The starting design was a 122-residue nanobody set against a DUF3343 domain-containing protein from Bacteroidota. The structures and binding effects described here, however believable, were computed rather than measured.

Target: MEERRVFLFRNIHNVIQGEKAILEKGYWYQIIPVPSNISSECGMCIHIKENDYKFVKHLLETKGIAHSIEII

Starting design: QVQLVESGGGSAQPGGSLRLSCAVSGSISSIKYLGWFRQAPGKQRELVARISTSDGSTNYADSVKGRFTISRDNGWNTVYLQSNSLKPEDSAVYYCNVVPINSLYYEVDHYWGQGTQVTVSS

Predicted starting complex, target first:
């Protein structure tokens, strides 16, 4: 059983910024609704493979894109 | 399933040109983007150029705008990268890349060629 690593964002603009950065580095990703049991300012999040999430976290930090991380 | 085979890499002098080619096999209806990434030693992989199958629009990294041109044949069997005005900073392994269409959720996977080395010396 494998946990799913997701990035949460404050708004759809930040989701779009994050998605663009992730795509431009060639990472697998999936845009999915935030589960109802998780409090979030935006209803969409980005699912990243467990092996990639630390690199994606660094990427978003370098680009100044506000985010938080949950496991679902 | 999509398969990618790159060719055209090699050595060039600063200011020179190389034309990279990628033979693409598989259904074009399953492809959203065709493109080129590159990775230099000790650096993260980066997008160089991408073309959309839906409308033919292109996207280029700022570092290559005006110097590199992505193109394809009419059947989308081959994608090209014309690399002009080469600089030592362009030295990297260049990868052909496909992003398929996903019908269930917005999911982006990447298929990669084997890579072809481009080396620009002084």
């Amino acid at each position: 059983m494998e946990e799913r690593r997701v990035f949460l964002f404050r708004n759809i603009h930040n989701v779009i910024q994050g998605e663009k950065a992730i795509l431009e580095k060639g990472y697998w990703y999936q845009i999915i609704p935030v589960p109802s049991n998780i409090s979030s300012e935006c209803g969409m999040c980005i699912h990243i493979k467990e092996n990639d999430y630390k690199f994606v976290k660094h990427l978003l930090e370098t680009k100044g894109i506000a985010h938080s991380i949950e496991i679902i | 399933q999509v398969q990618l085979v790159e060719s055209g890499g090699g050595s060039a002098q600063p200011g020179g040109s190389l034309r990279l080619s990628c033979a693409v096999s598989g259904s074009i209806s399953s492809i959203k983007y065709l493109g080129w990434f590159r990775q230099a030693p000790g650096k993260q992989r980066e997008l160089v150029a991408r073309i959309s199958t839906s409308d033919g629009s292109t996207n280029y990294a700022d570092s290559v705008k005006g110097r590199f041109t992505i193109s394809r044949d009419n059947g989308w069997n081959t994608v090209y990268l014309q690399s002009n005005s080469l600089k030592p900073e362009d030295s990297a392994v260049y990868y052909c890349n496909v992003v398929p269409i996903n019908s269930l959720y917005y999911e982006v996977d990447h298929y990669w060629g084997q890579g072809t080395q481009v080396t620009v010396s002084s």

Residues are numbered sequentially along each chain, not by an antibody scheme. The nanobody's CDR3 lay along a target strand, with Y106 and V108 making backbone hydrogen bonds to target I31 and Y29. Framework residues F37, R45, L47 and W112 gathered around target E24 to G26, where a helix gives way to a loop.

## Mutant 1: V108I and H110S

Two CDR3 residues were substituted: V108, which packed against target Y29, and H110, which lay against target G26 and Y27 and hydrogen-bonded to the Y27 backbone. The result was predicted to bind far more loosely than the starting design. No reliable pose emerged, and neither substitution could be blamed individually.

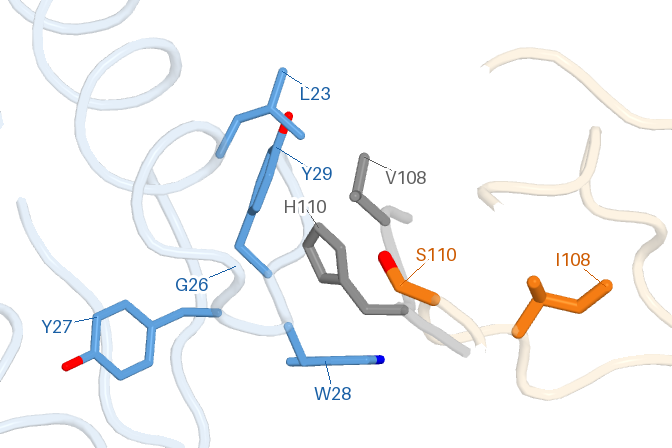
V108I and H110S overlaid on the earlier pose near target G26 to Y29, with old side chains gray, new ones orange and target residues blue. Throughout, dashed lines are the polar contacts of just the one model drawn; a bond that most other predictions lack is treated as absent in the text.

## Mutant 2: Y105K

In CDR3, Y105 rested against target Q30. Lysine there brought essentially no change in predicted affinity. Its backbone hydrogen-bonded to Q30, perhaps offsetting the lost ring. The starting design remained the working design.

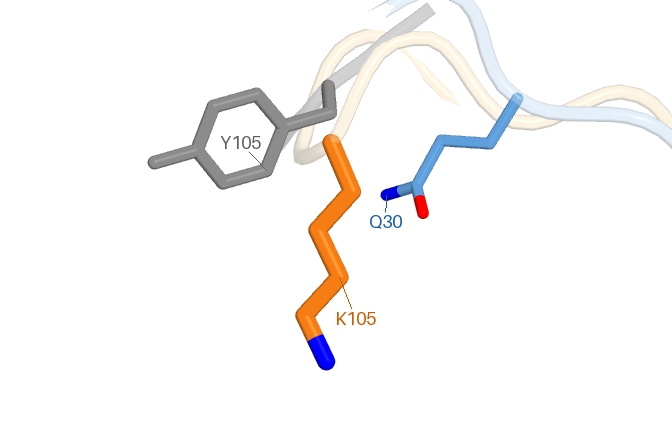
Y105K beside target Q30.

## Mutant 3: V108S

Serine replaced the valine paired with target Y29. The modelled grip was greatly loosened, and the binder could not be placed with confidence. Serine, smaller and polar, probably supported both packing and strand geometry poorly.

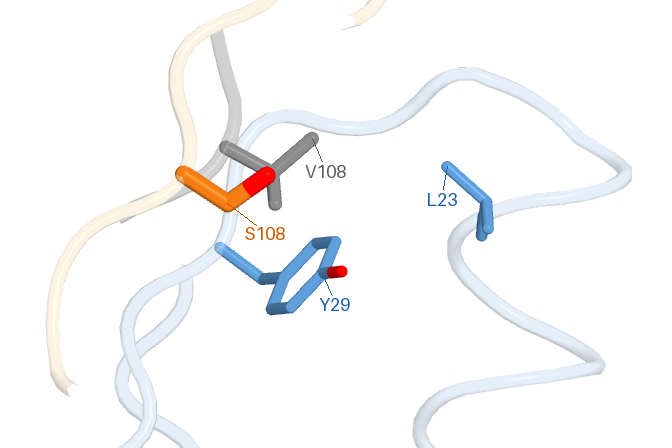
V108S with target L23 and Y29.

## Mutant 4: H110E

Glutamate replaced the histidine lying against target G26 and Y27. This mutant was predicted to be a much weaker binder and had no dependable pose. A carboxylate lacks the flat ring and normally cannot donate a hydrogen bond, so it may have suited this loop badly.

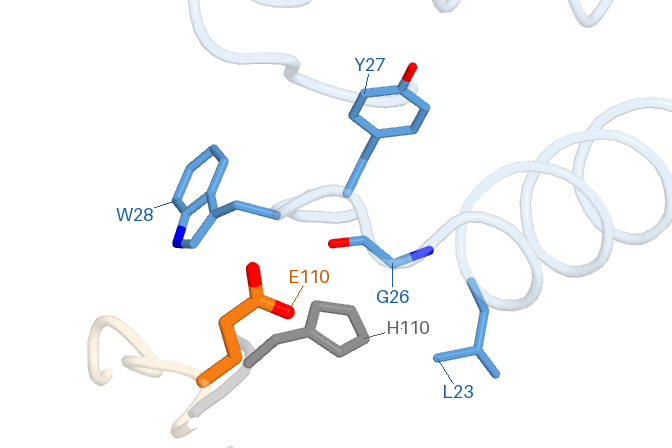
H110E overlaid on the earlier pose near target G26, Y27 and W28.

## Mutant 5: L104R

CDR3 residue L104 had no consistent contact with the target. Arginine gave a gain in predicted affinity, and L104R entered the working design. The new side chain only grazed target Q30, too little to explain the gain.

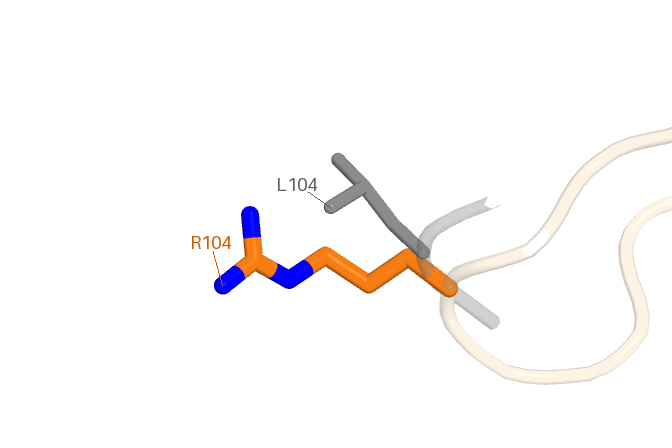
L104R, with no target residue near enough to draw.

## Mutant 6: R50E

The charge of CDR2 residue R50, which just brushed target L23, was reversed. The computed hold on the target weakened sharply, leaving no credible pose. So slight a contact did not account for this, although a negative charge may have been unwelcome near target E24.

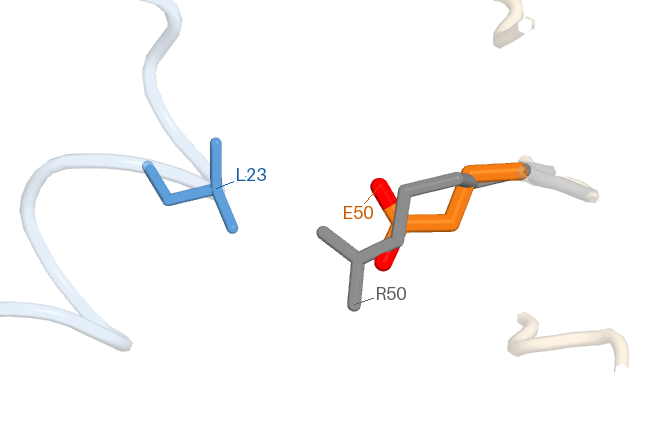
R50E overlaid on the earlier pose near target L23.

## Mutant 7: E107D

In CDR3, E107 hydrogen-bonded to target W28 and packed against W28 and Q30. With aspartate, predicted binding was far looser and the pose uncertain. Since the charge was preserved, the missing methylene probably mattered for reach and packing.

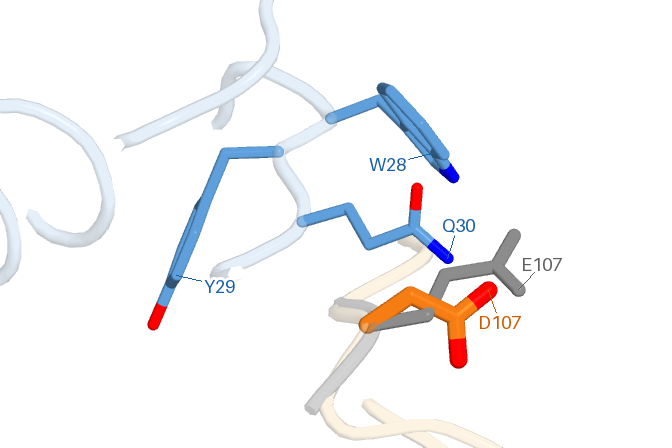
E107D with target W28, Y29 and Q30.

## Mutant 8: V108T

Threonine replaced the valine against target Y29. Predicted affinity fell steeply, and no trustworthy pose was found. Threonine nearly matches valine in shape but exchanges a methyl for a hydroxyl, suggesting that the site needed a nonpolar surface.

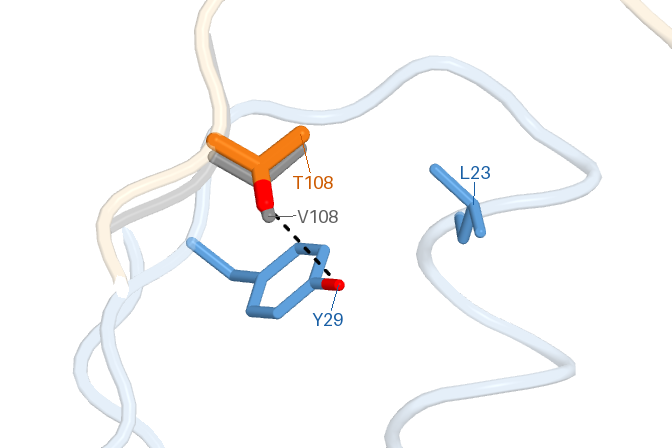
V108T with target L23 and Y29.

## Mutant 9: V108M

The same valine, facing target Y29, became methionine. The expected grip slackened greatly, again without a reliable pose. Hydrophobicity alone seemed insufficient: a long, flexible chain probably fitted worse than a compact, branched one.

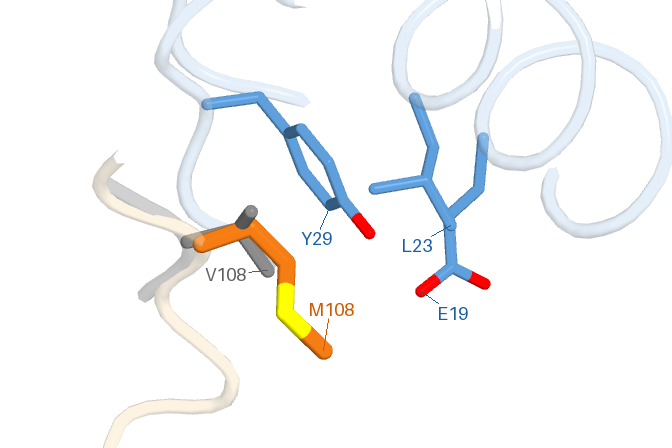
V108M with target E19, L23 and Y29.

## Mutant 10: R50I

Isoleucine replaced the arginine at the edge of target L23. The mutant was predicted to bind far less tightly and could not be positioned with certainty. Because a neutral residue fared as poorly as an acidic one, losing arginine itself was the likelier problem, though its contacts did not show why.

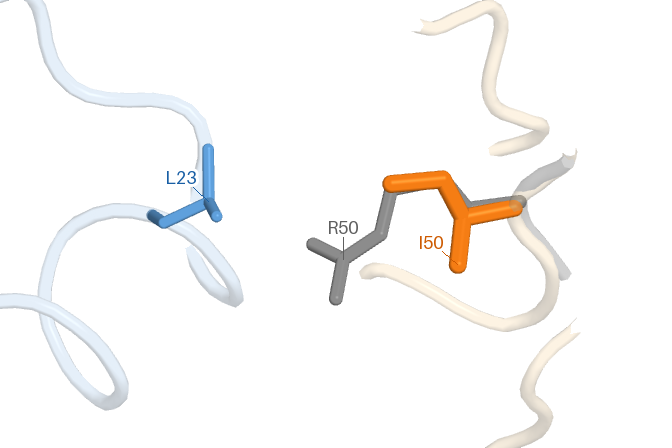
R50I overlaid on the earlier pose near target L23.

## Mutant 11: Y105T

Threonine replaced the tyrosine resting on target Q30. Predicted affinity rose, and Y105T joined L104R in the working design.

The T105 backbone hydrogen-bonded to Q30, while binder Y33 and R50 settled against target L23. Three hydrogen bonds disappeared, from binder R45, L47 and Y106 to the backbones of target G26, E24 and I31, respectively. Lysine had made the Q30 bond without benefit, albeit before L104R, so the gain may have come from a shift in seating that the smaller threonine allowed.

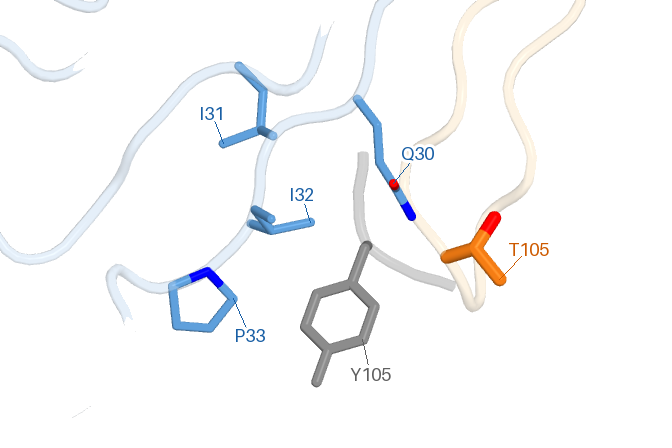
Y105T with target Q30, I31, I32 and P33.

## Mutant 12: Y106I

Y106, which now only skimmed target Y29 to I31, became isoleucine. The modelled grip was markedly loosened.

Yet I106 packed against target I31 and paired with its backbone, and hydrogen bonds returned from binder R45, L47 and E107 to target G26, E24 and W28. Meanwhile, Y33 and R50 left target L23, and T105 lost its bond to Q30. Undoing the new seating may have cost more than the restored bonds supplied.

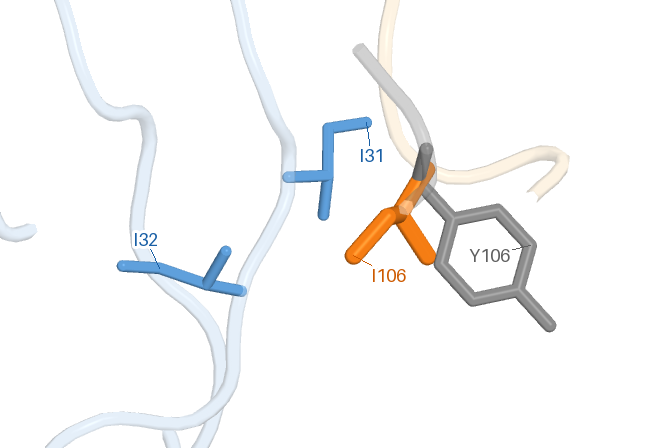
Y106I with target I31 and I32.

## Mutant 13: I31V and P100T

The binder's own I31 in CDR1 and P100 in CDR3, neither in regular contact with the target, were substituted together. The result was a tighter predicted binder, and both substitutions were carried forward.

Neither new residue made a lasting contact, but binder V99 now packed against target L23 while R50 ceased to. Removing proline may have let CDR3 adjust, although the two substitutions were never separated.

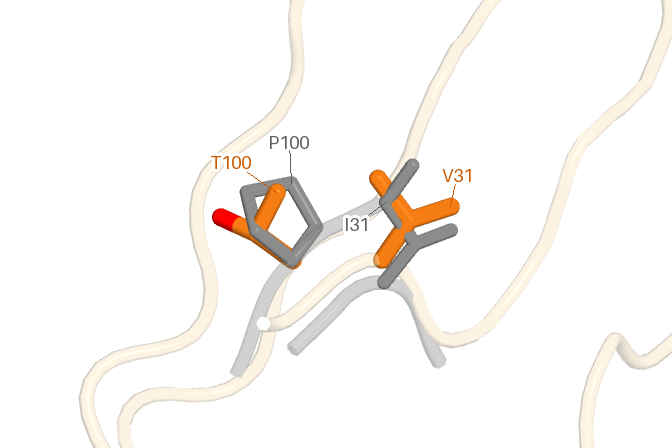
Binder substitutions I31V and P100T, with no target residue near enough to draw.

## Mutant 14: E107L

Leucine replaced E107, which at this stage packed against target W28 and Q30. There was a large loss in predicted affinity. Leucine touched the same residues, so the contacts offered no explanation. Taken with E107D, the result suggested that both glutamate's length and its polar tip mattered.

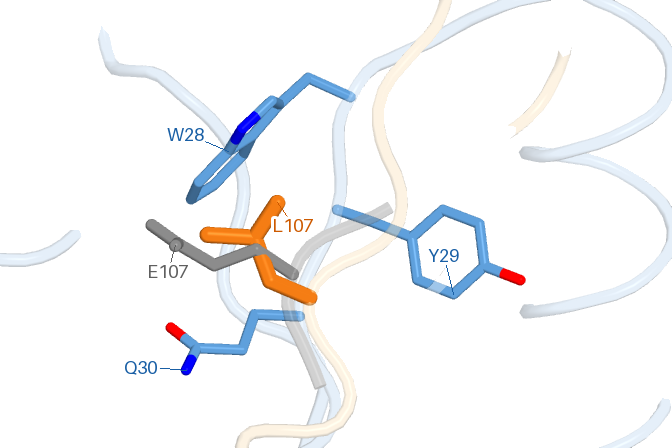
E107L with target W28, Y29 and Q30.

## Mutant 15: D109N

CDR3 residue D109, which packed against and hydrogen-bonded to target W28, became asparagine. The computed grip stayed about as it was, and the working design kept aspartate. N109 retained the hydrogen bond, though not the packing, suggesting that the charge was dispensable.

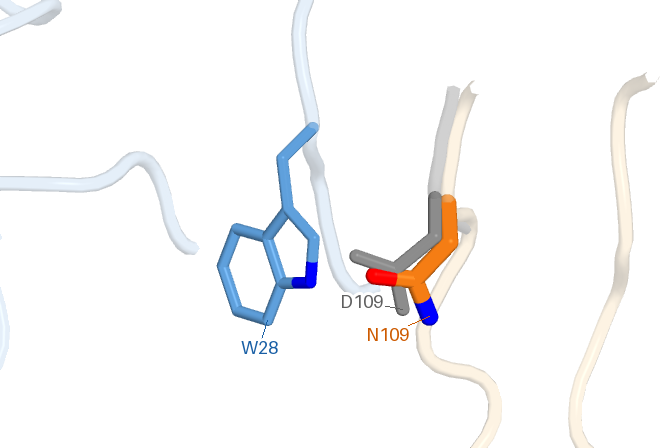
D109N beside target W28.

## Mutant 16: T105Q and Y106T

T105, whose backbone bonded to target Q30, was substituted along with Y106, which lightly touched target Y29 to I31. The mutant was predicted to bind far more weakly than the working design.

Q105 made no stable contact, and binder L47 lost its packing on target E24. T106 paired with the backbone of target I31, and E107 regained its bond to W28. As with Y106I, those bonds accompanied a poorer result, but here the loss could not be assigned to one substitution.

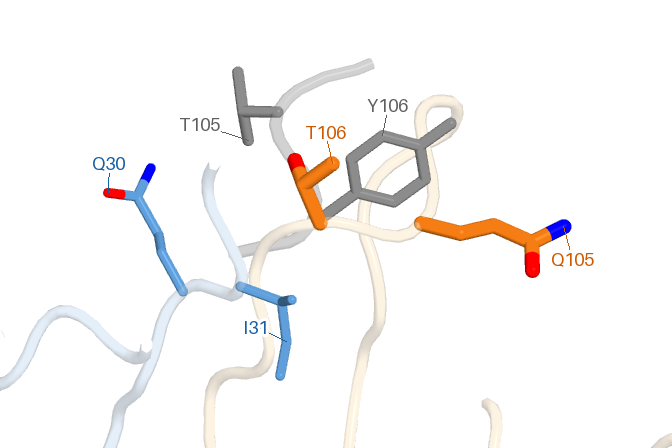
T105Q and Y106T with target Q30 and I31.

## The final design

The best design was mutant 13, carrying I31V, P100T, L104R and Y105T. It was predicted to bind far better than the starting design, with a confidently modelled interface.

Final design: QVQLVESGGGSAQPGGSLRLSCAVSGSISSVKYLGWFRQAPGKQRELVARISTSDGSTNYADSVKGRFTISRDNGWNTVYLQSNSLKPEDSAVYYCNVVTINSRTYEVDHYWGQGTQVTVSS

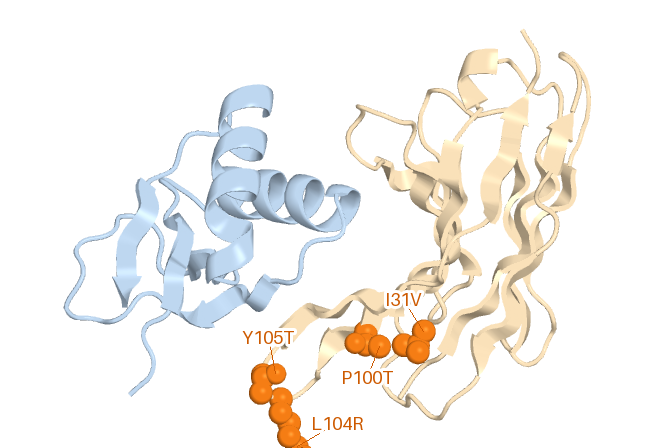
The whole final complex, with the target pale blue, the binder pale orange and side chains that differ from the start as orange spheres.

## What the target wants

The predictions favored a CDR3 laid along target G26 to Q30, with binder positions 107 to 110 at its core. They favored compact, nonpolar valine at 108 against target Y29, glutamate at 107 across W28 and Q30, and histidine at 110 against G26 and Y27. Position 109 accepted either of the short polar residues tried, both hydrogen-bonding to W28.

Around this core, binder F37, R45, L47 and W112 covered target E24 to G26, while Y33 and V99 offered nonpolar surface to L23, although none of these was varied. The gains came at the margins, from arginine at 104, small threonine at 105, and V31 with T100 as a pair.

The predictions argued against polar or long side chains at 108, a shorter or nonpolar one at 107, and an acid at 110. They also favored keeping R50 and Y106 despite their sparse contacts, and gave no reason to pursue extra backbone hydrogen bonds for their own sake.